Engineer: The target is a carbohydrate binding module family 25 domain-containing protein from Bacillota, possibly a single domain of it: MNSIKPFVYSHPIQGVQVKPLTEDGKKVSILYNGLLAQAGAGEIYLHCGTGDISNWENISDLPMERKSNGWEKTVRLESSRQLNFCFRDGINNWDNNGGANWAYRISG

The starting binder is a nanobody: EVQLVESGGGQVETGGSLRLSCQASGSTSSINIMAWFRQRPGKEREFVATINLRKDYTTYGSSVKGRFTISRDNAKSTVYLQMNSLKPEDTAVYYCYAMRGRDSSWGQGTQVTVSS

The predicted pose of the binder on its target:
């Protein structure tokens, strides 16, 4: 579990960083520069859900935007305090952190 | 499933070369991406090189670019890592990795030790 300060990127974990964009942490930018990006994927999706890591809710596939330092997507948490996620490209290759995925939790 | 077996590790002097091999077996037709990672003593596992098998597209970690080359054998399900101009900092366990759908497969690792 990473310590995440508002308005700054977290330390990379397997090519993934997050940046809270509000003081309450409910708006977060996710930056991906992991293996799919390194392998030259032409499109990358953020595959995400809310709630418990073992029981994802509100599952979405969100296209990410290519930037100079990776792929980016901004997500807003409504009522949940936890976002679980992984990544896929357009041809069904998945980067799920070796099965562990990633989680963003709002403390407090 | 997919099984990955690394070979070619060993001891070598600074400035020397080694060639690692990773042979994939099992359901290999679904593998599009293979990669090498390494874990240096006391460090987290880190990216070394990857090859996109559909595009023959390769990329490298900044610490090995220009010295290491990832390649494939067209006739076999084998990926190689040619390591030239080795440094003591390259001492690590090197792991082969393959993406297959939602599953990923790791090899057992092969030790590379670079003496000064």
């Amino acid at each position: 579990m990473n310590s995440i300060k508002p308005f700054v990127y977290s330390h990379p974990i397997q090519g993934v960083q997050v940046k809270p964009l509000t003081e309450d942490g409910k708006k977060v930018s996710i930056l991906y520069n992991g293996l799919l990006a390194q392998a030259g994927a032409g499109e990358i999706y953020l595959h995400c859900g809310t709630g418990d890591i073992s029981n994802w809710e509100n599952i979405s596939d969100l296209p990410m935007e290519r930037k100079s330092n990776g792929w980016e997507k901004t997500v807003r948490l409504e009522s949940s305090r936890q976002l679980n996620f992984c990544f896929r490209d357009g041809i069904n290759n998945w980067d799920n952190n070796g099965g562990a995925n990633w989680a963003y939790r709002i403390s407090g | 499933e997919v099984q990955l077996v690394e070979s070619g590790g060993g001891q070598v002097e600074t400035g020397g070369s080694l060639r690692l091999s990773c042979q994939a077996s099992g359901s290999t037709s679904s593998i599009n991406i293979m990669a090498w990672f390494r874990q240096r003593p006391g460090k987290e596992r880190e990216f070394v090189a990857t090859i996109n098998l559909r595009k023959d597209y390769t990329t490298y970690g900044s610490s090995v670019k220009g010295r290491f080359t990832i390649s494939r054998d067209n006739a076999k399900s084998t990926v190689y890592l040619q390591m030239n101009s080795l440094k003591p900092e390259d001492t690590a366990v090197y792991y082969c990795y393959a993406m297959r759908g939602r599953d990923s497969s790791w090899g057992q690792g092969t030790q590379v030790t670079v003496s000064s």

How does it sit?

Analyst: All structures and outcomes here are computed predictions, plausible but unconfirmed by measurement. Numbering runs sequentially along each chain, without an antibody scheme.

The binder's CDR1, CDR2 and framework F47 gather around a helical stretch of the target bearing L35, Q38 and A39, while binder N32 hydrogen-bonds to target N93. CDR3 also reaches target L35, and its G101 makes a backbone-to-backbone hydrogen bond with W94 in a target strand. This design is our initial reference.

Engineer: What does M99N+S104Q do?

Analyst: In CDR3, M99 lies against target L35, L36, W94 and D95, while S104 grazes target G98. The variant scores far below the reference. No reliable binding pose emerges, and this pair alone cannot show which change is responsible.

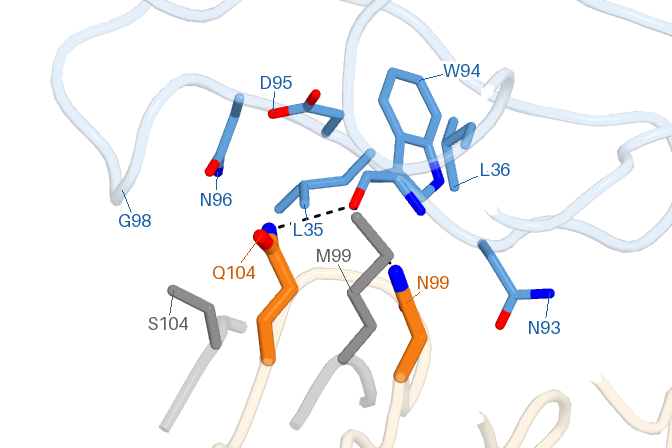
M99N+S104Q near target L35, L36, W94 and G98, with old side chains gray, new ones orange and target residues blue. The close-ups each come from a single predicted structure, whose polar contacts are dashed; only those that persist from model to model count as bonds in the text.

Engineer: And T50Y?

Analyst: T50, in CDR2, nestles against L35, Q38 and A39 of the target helix. Tyrosine is predicted to be very harmful. The binder has no dependable placement, probably because the ring is too large for the space threonine fills.

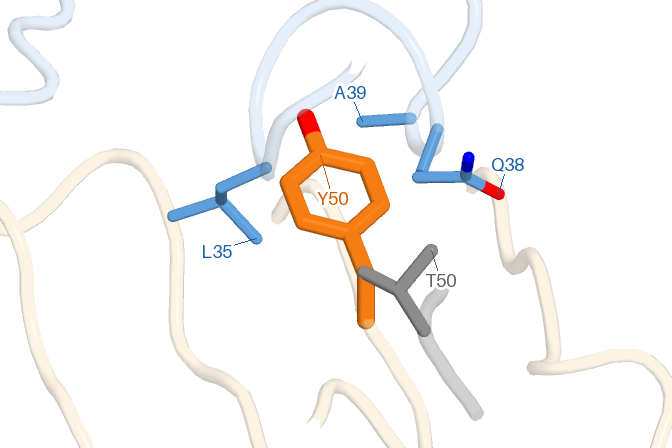
T50Y beside target L35, Q38 and A39.

Engineer: What about M99N by itself?

Analyst: This replaces the methionine touching target L35, L36, W94 and D95 while keeping binder S104. It scores far below the reference, with no trustworthy pose. M99N is thus enough to explain the earlier pair's result, perhaps because a polar amide is poorly suited to such greasy neighbours.

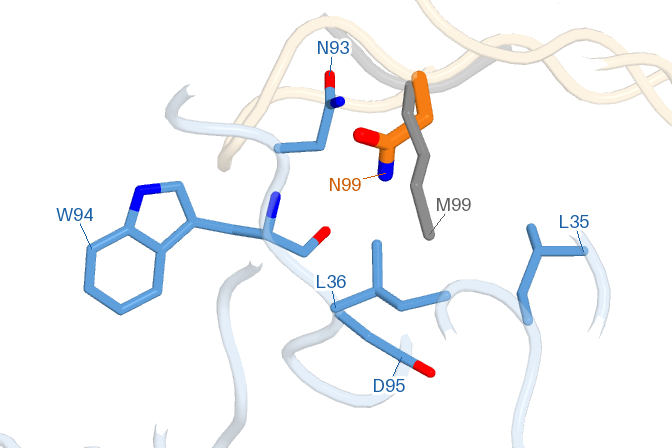
M99N overlaid on the earlier design's pose, near target L35, L36, W94 and D95.

Engineer: How does Y57Q+T59H fare?

Analyst: In CDR2, Y57 covers target A39 and G40, and T59 hydrogen-bonds to the backbone of target Q38. Together the changes are predicted to be very harmful. The pose becomes uncertain; losing the ring, the hydroxyl's bond or both could be why.

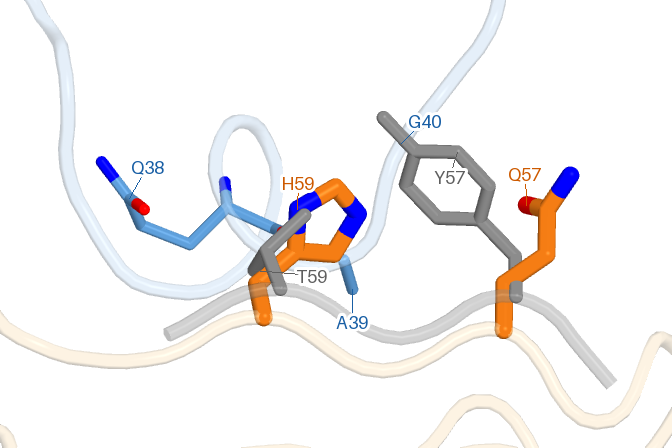
Y57Q+T59H with target Q38, A39 and G40.

Engineer: And Y57R?

Analyst: Arginine replaces the ring resting on target A39 and G40, and the variant scores below the reference. R57 still meets G40 but loses A39. A flexible, charged chain likely covers these small residues less well than a flat ring.

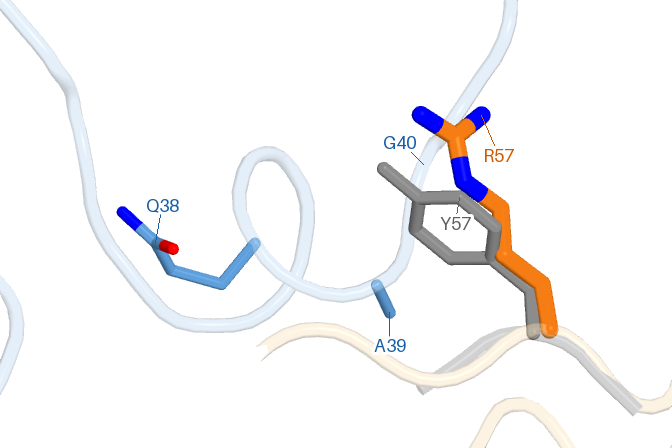
Y57R next to target Q38, A39 and G40.

Engineer: What happens with A35S?

Analyst: The binder's A35, in CDR1, sets its methyl against target L35. Serine scores far below the reference. It only brushes that leucine, and binder I33 and T50 lose contact with it too, suggesting that a hydroxyl unsettles this hydrophobic cluster.

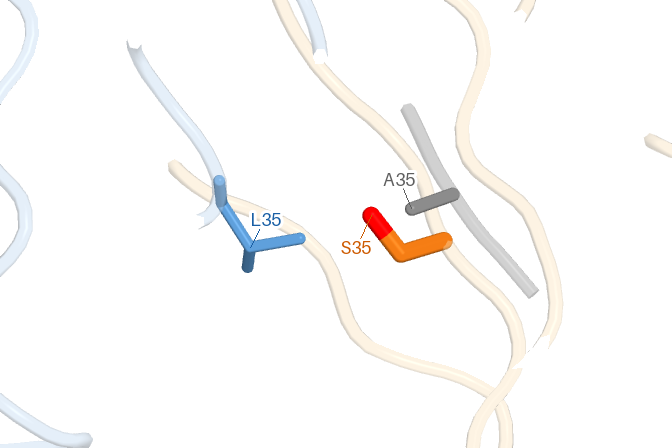
The binder's A35S beside target L35.

Engineer: How about N52L+Y57R?

Analyst: N52, in CDR2, hydrogen-bonds to the backbone of target A39, and Y57 lies over target A39 and G40. The pair scores far below the reference and cannot be placed reliably. Since Y57R alone costs less, leucine appears to add harm, plausibly because its side chain cannot hydrogen-bond.

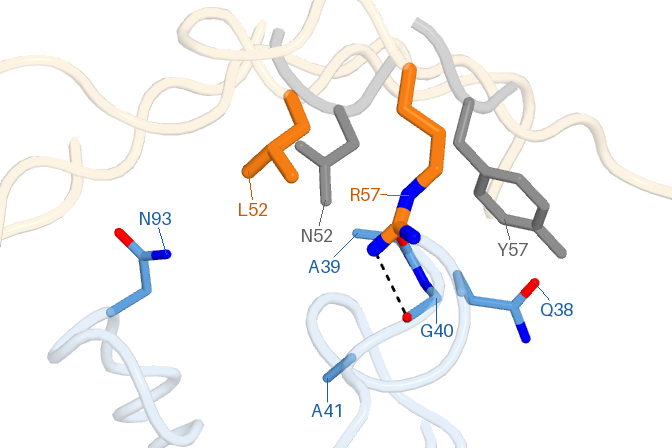
N52L+Y57R near target A39, G40 and N93.

Engineer: What does R102Y do?

Analyst: R102, in CDR3, leans on target W94 and bonds through its own backbone to target N96. The change is predicted to be harmless, but brings no gain and is not kept. Tyrosine preserves both contacts, presumably because either side chain can lie against tryptophan and the bond needs only backbone.

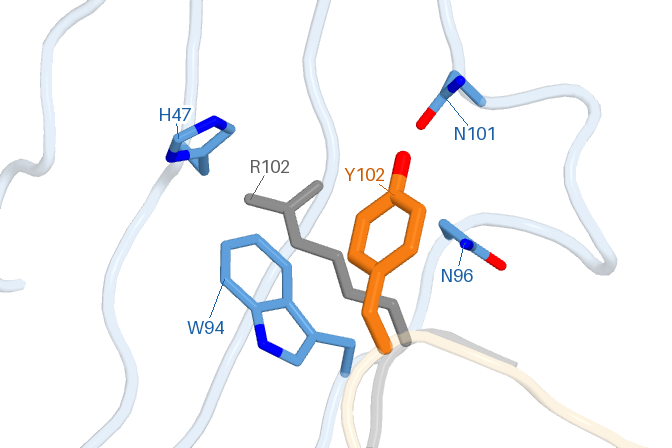
R102Y among target H47, W94, N96 and N101.

Engineer: And K55T?

Analyst: K55, in CDR2, hydrogen-bonds to the backbone of target G40. The variant scores about level with the reference, which stays in place. T55 makes no lasting contact, but binder T59 gains a hydrogen bond to target Q38, possibly offsetting the loss.

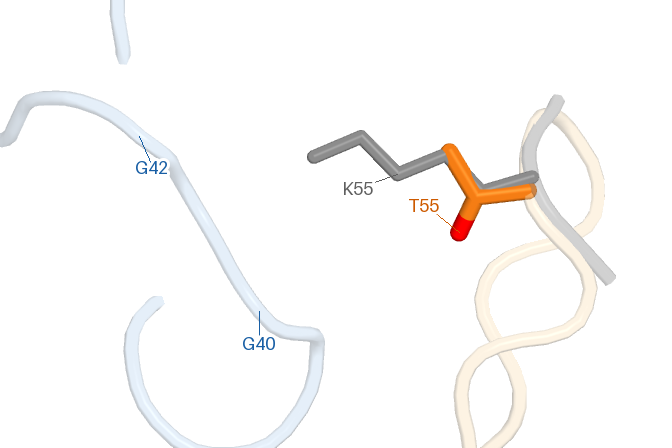
K55T near target G40 and G42.

Engineer: What about T50Q?

Analyst: This again replaces the threonine tucked against target L35, Q38 and A39. Glutamine is predicted to be very harmful, leaving the pose unresolved. Taken with tyrosine, it suggests there is little room for a longer side chain.

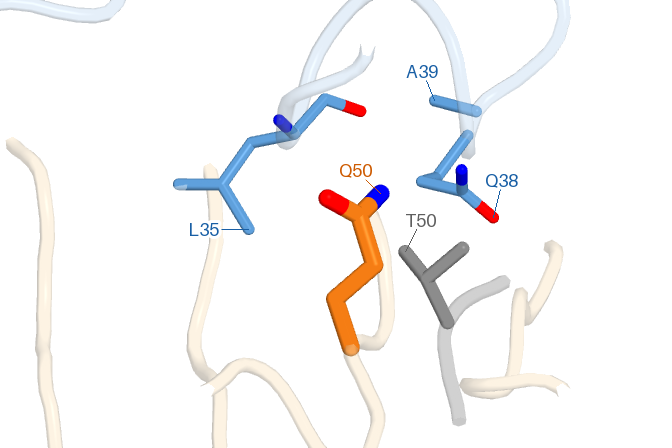
T50Q with target L35, Q38 and A39.

Engineer: How does R54Y+T59I compare?

Analyst: R54, in CDR2, touches target I91, while T59 bonds to the target's Q38 backbone. The variant scores far below the reference, without a credible pose. Both pairs that remove T59's hydroxyl fare badly, which hints that it matters, but neither isolates it.

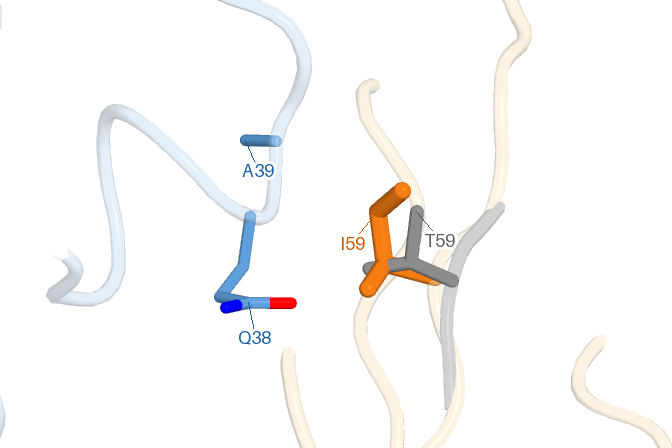
T59I overlaid on the earlier design's pose, beside target Q38 and A39.

Engineer: And I33Y?

Analyst: I33, in CDR1, bridges target L35 and A39 in the helix and N93 in the strand. Tyrosine scores far below the reference. No clear binding arrangement remains, likely because the ring crowds the space between helix and strand.

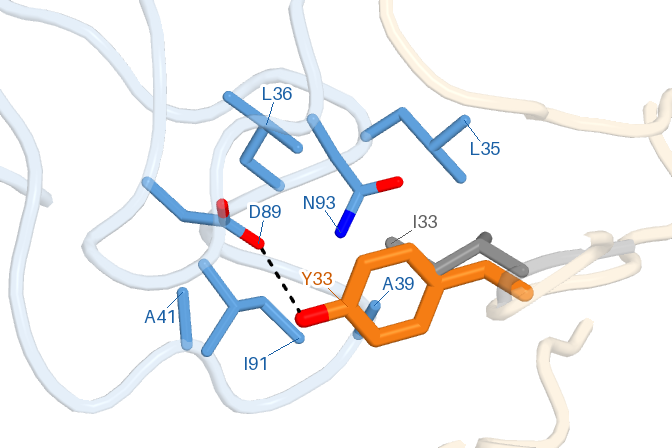
I33Y amid target L35, L36, A39, I91 and N93.

Engineer: What comes of Y57F+Y97K?

Analyst: Y57 covers target A39 and G40, and Y97, in CDR3, contacts target L35. The combination is predicted to be harmful. Both new residues retain those partners, but binder M99 loses target W94. Placing a charge near the leucine may be the cost, though the two changes are not separated.

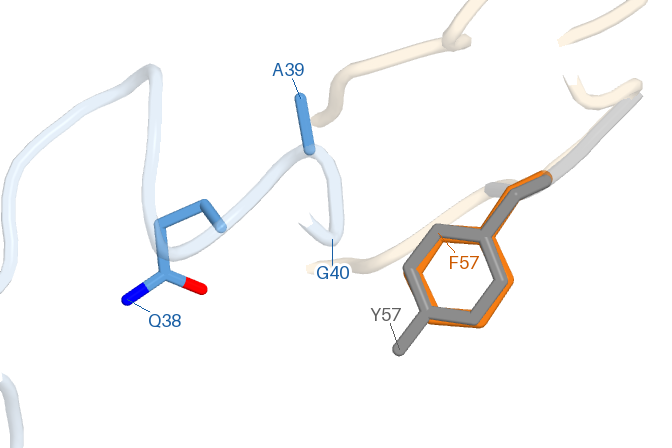
Y57F beside target Q38, A39 and G40.

Engineer: What about T50V?

Analyst: Valine takes threonine's place against target L35, Q38 and A39. It scores above the reference, so this variant becomes the new reference. Those contacts persist, and binder framework R45 gains a backbone hydrogen bond to target Q14. Valine has nearly threonine's shape with a methyl for the hydroxyl, so it probably suits the leucine without the bulk of tyrosine or glutamine.

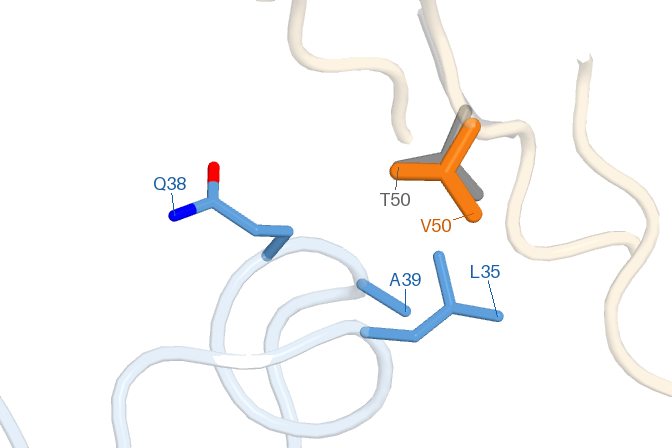
T50V against target L35, Q38 and A39.

Engineer: With V50 in place, what does N52V do?

Analyst: N52 now both touches target A39 and bonds to its backbone. Valine is predicted to be harmful here. It keeps the touch but loses the bond, and binder I33 loses contact with A39. The amide seems to supply an anchor that packing does not replace.

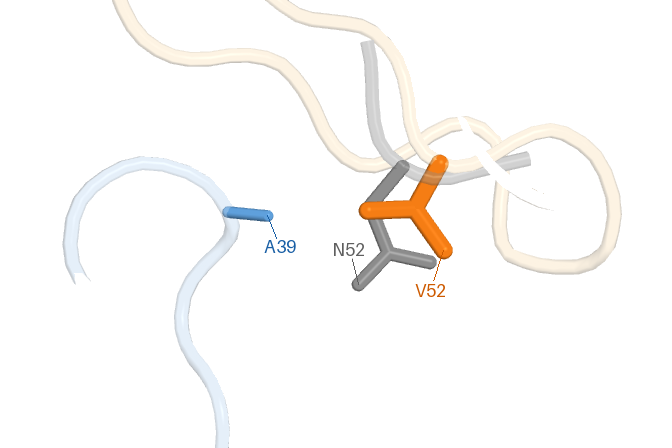
N52V beside target A39.

Engineer: And R54S?

Analyst: R54 rests on target I91. Serine scores about the same as the reference and is not carried forward. It hardly reaches I91, so that contact probably contributes little.

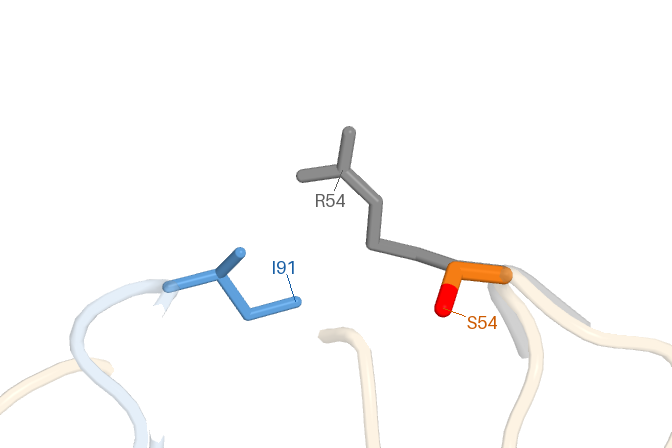
R54S near target I91.

Engineer: How does N52F+K55Q fare?

Analyst: N52 and K55 bond to the target backbone at A39 and G40, respectively. The variant scores far below the reference, and the binder shifts. F52 meets target L35, L36, A39 and N93, Q55 bonds to target N93, and binder Y97 and W106 reach target G98. However, binder N32, I33 and A35 lose their respective links to target N93, A39 and L35. The new contacts apparently cannot make up for the original fit.

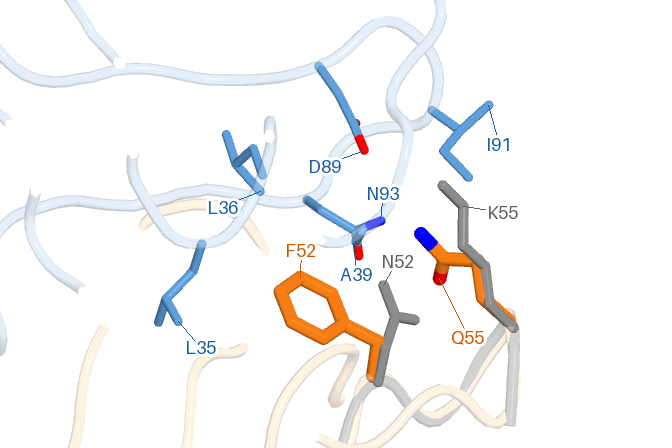
N52F+K55Q with the old binder overlaid on the new pose, near target L35, L36, A39 and N93.

Engineer: What about M99V+S104P?

Analyst: M99 contacts target L35, L36, W94 and D95, while S104 skims target N96 and G98. The pair is predicted to be helpful and joins the reference. V99 touches target N93 instead, P104 settles against target G98, and binder A35 loses target L35. Contacts alone do not explain the gain. Valine stays nonpolar, unlike asparagine, and proline may stiffen CDR3, but neither can be credited separately.

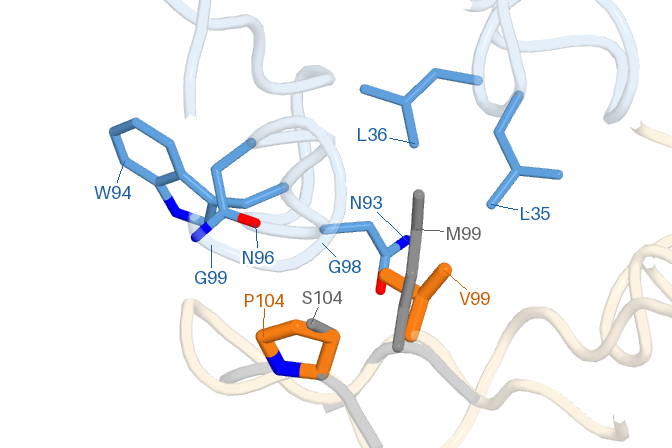
M99V+S104P near target L35, N93, W94 and G98.

Engineer: Which design comes out best overall?

Analyst: T50V+M99V+S104P, which scores far above the start, with moderate confidence in its predicted interface. Its sequence is: EVQLVESGGGQVETGGSLRLSCQASGSTSSINIMAWFRQRPGKEREFVAVINLRKDYTTYGSSVKGRFTISRDNAKSTVYLQMNSLKPEDTAVYYCYAVRGRDPSWGQGTQVTVSS

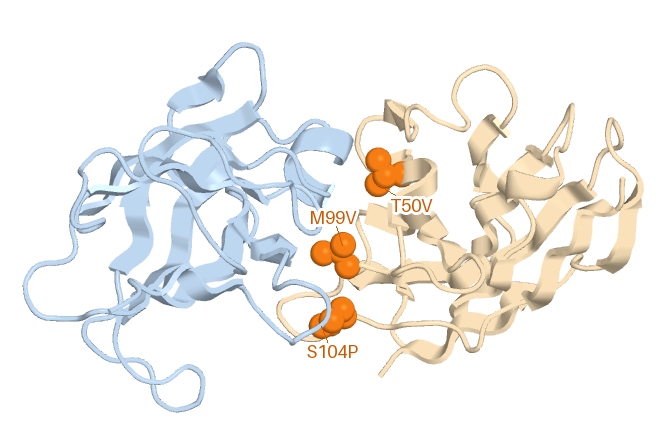
The whole final complex, with the target pale blue, the binder pale orange and side chains that differ from the start as orange spheres.

Engineer: So what does this target want from a binder?

Analyst: The predictions favor a snug, nonpolar surround for target L35 and A39, supplied by binder I33, F37, F47, V50 and Y97, with an aromatic ring at binder position 57 over target A39 and G40. Binder position 50 does best with compact valine, and CDR3 with V99 and P104 together.

Around that core, they favor keeping binder N52's amide bonded to the target backbone, and possibly T59's hydroxyl. The bonds from binder N32, G101 and R102 to target N93, W94 and N96 also remain in the best model. Binder positions 54, 55 and 102 each tolerate a different side chain.

The predictions argue against bulk at binder positions 33 and 50, polar replacements at 35 and 99, and trading the hydrogen bond at 52 for hydrophobic contact.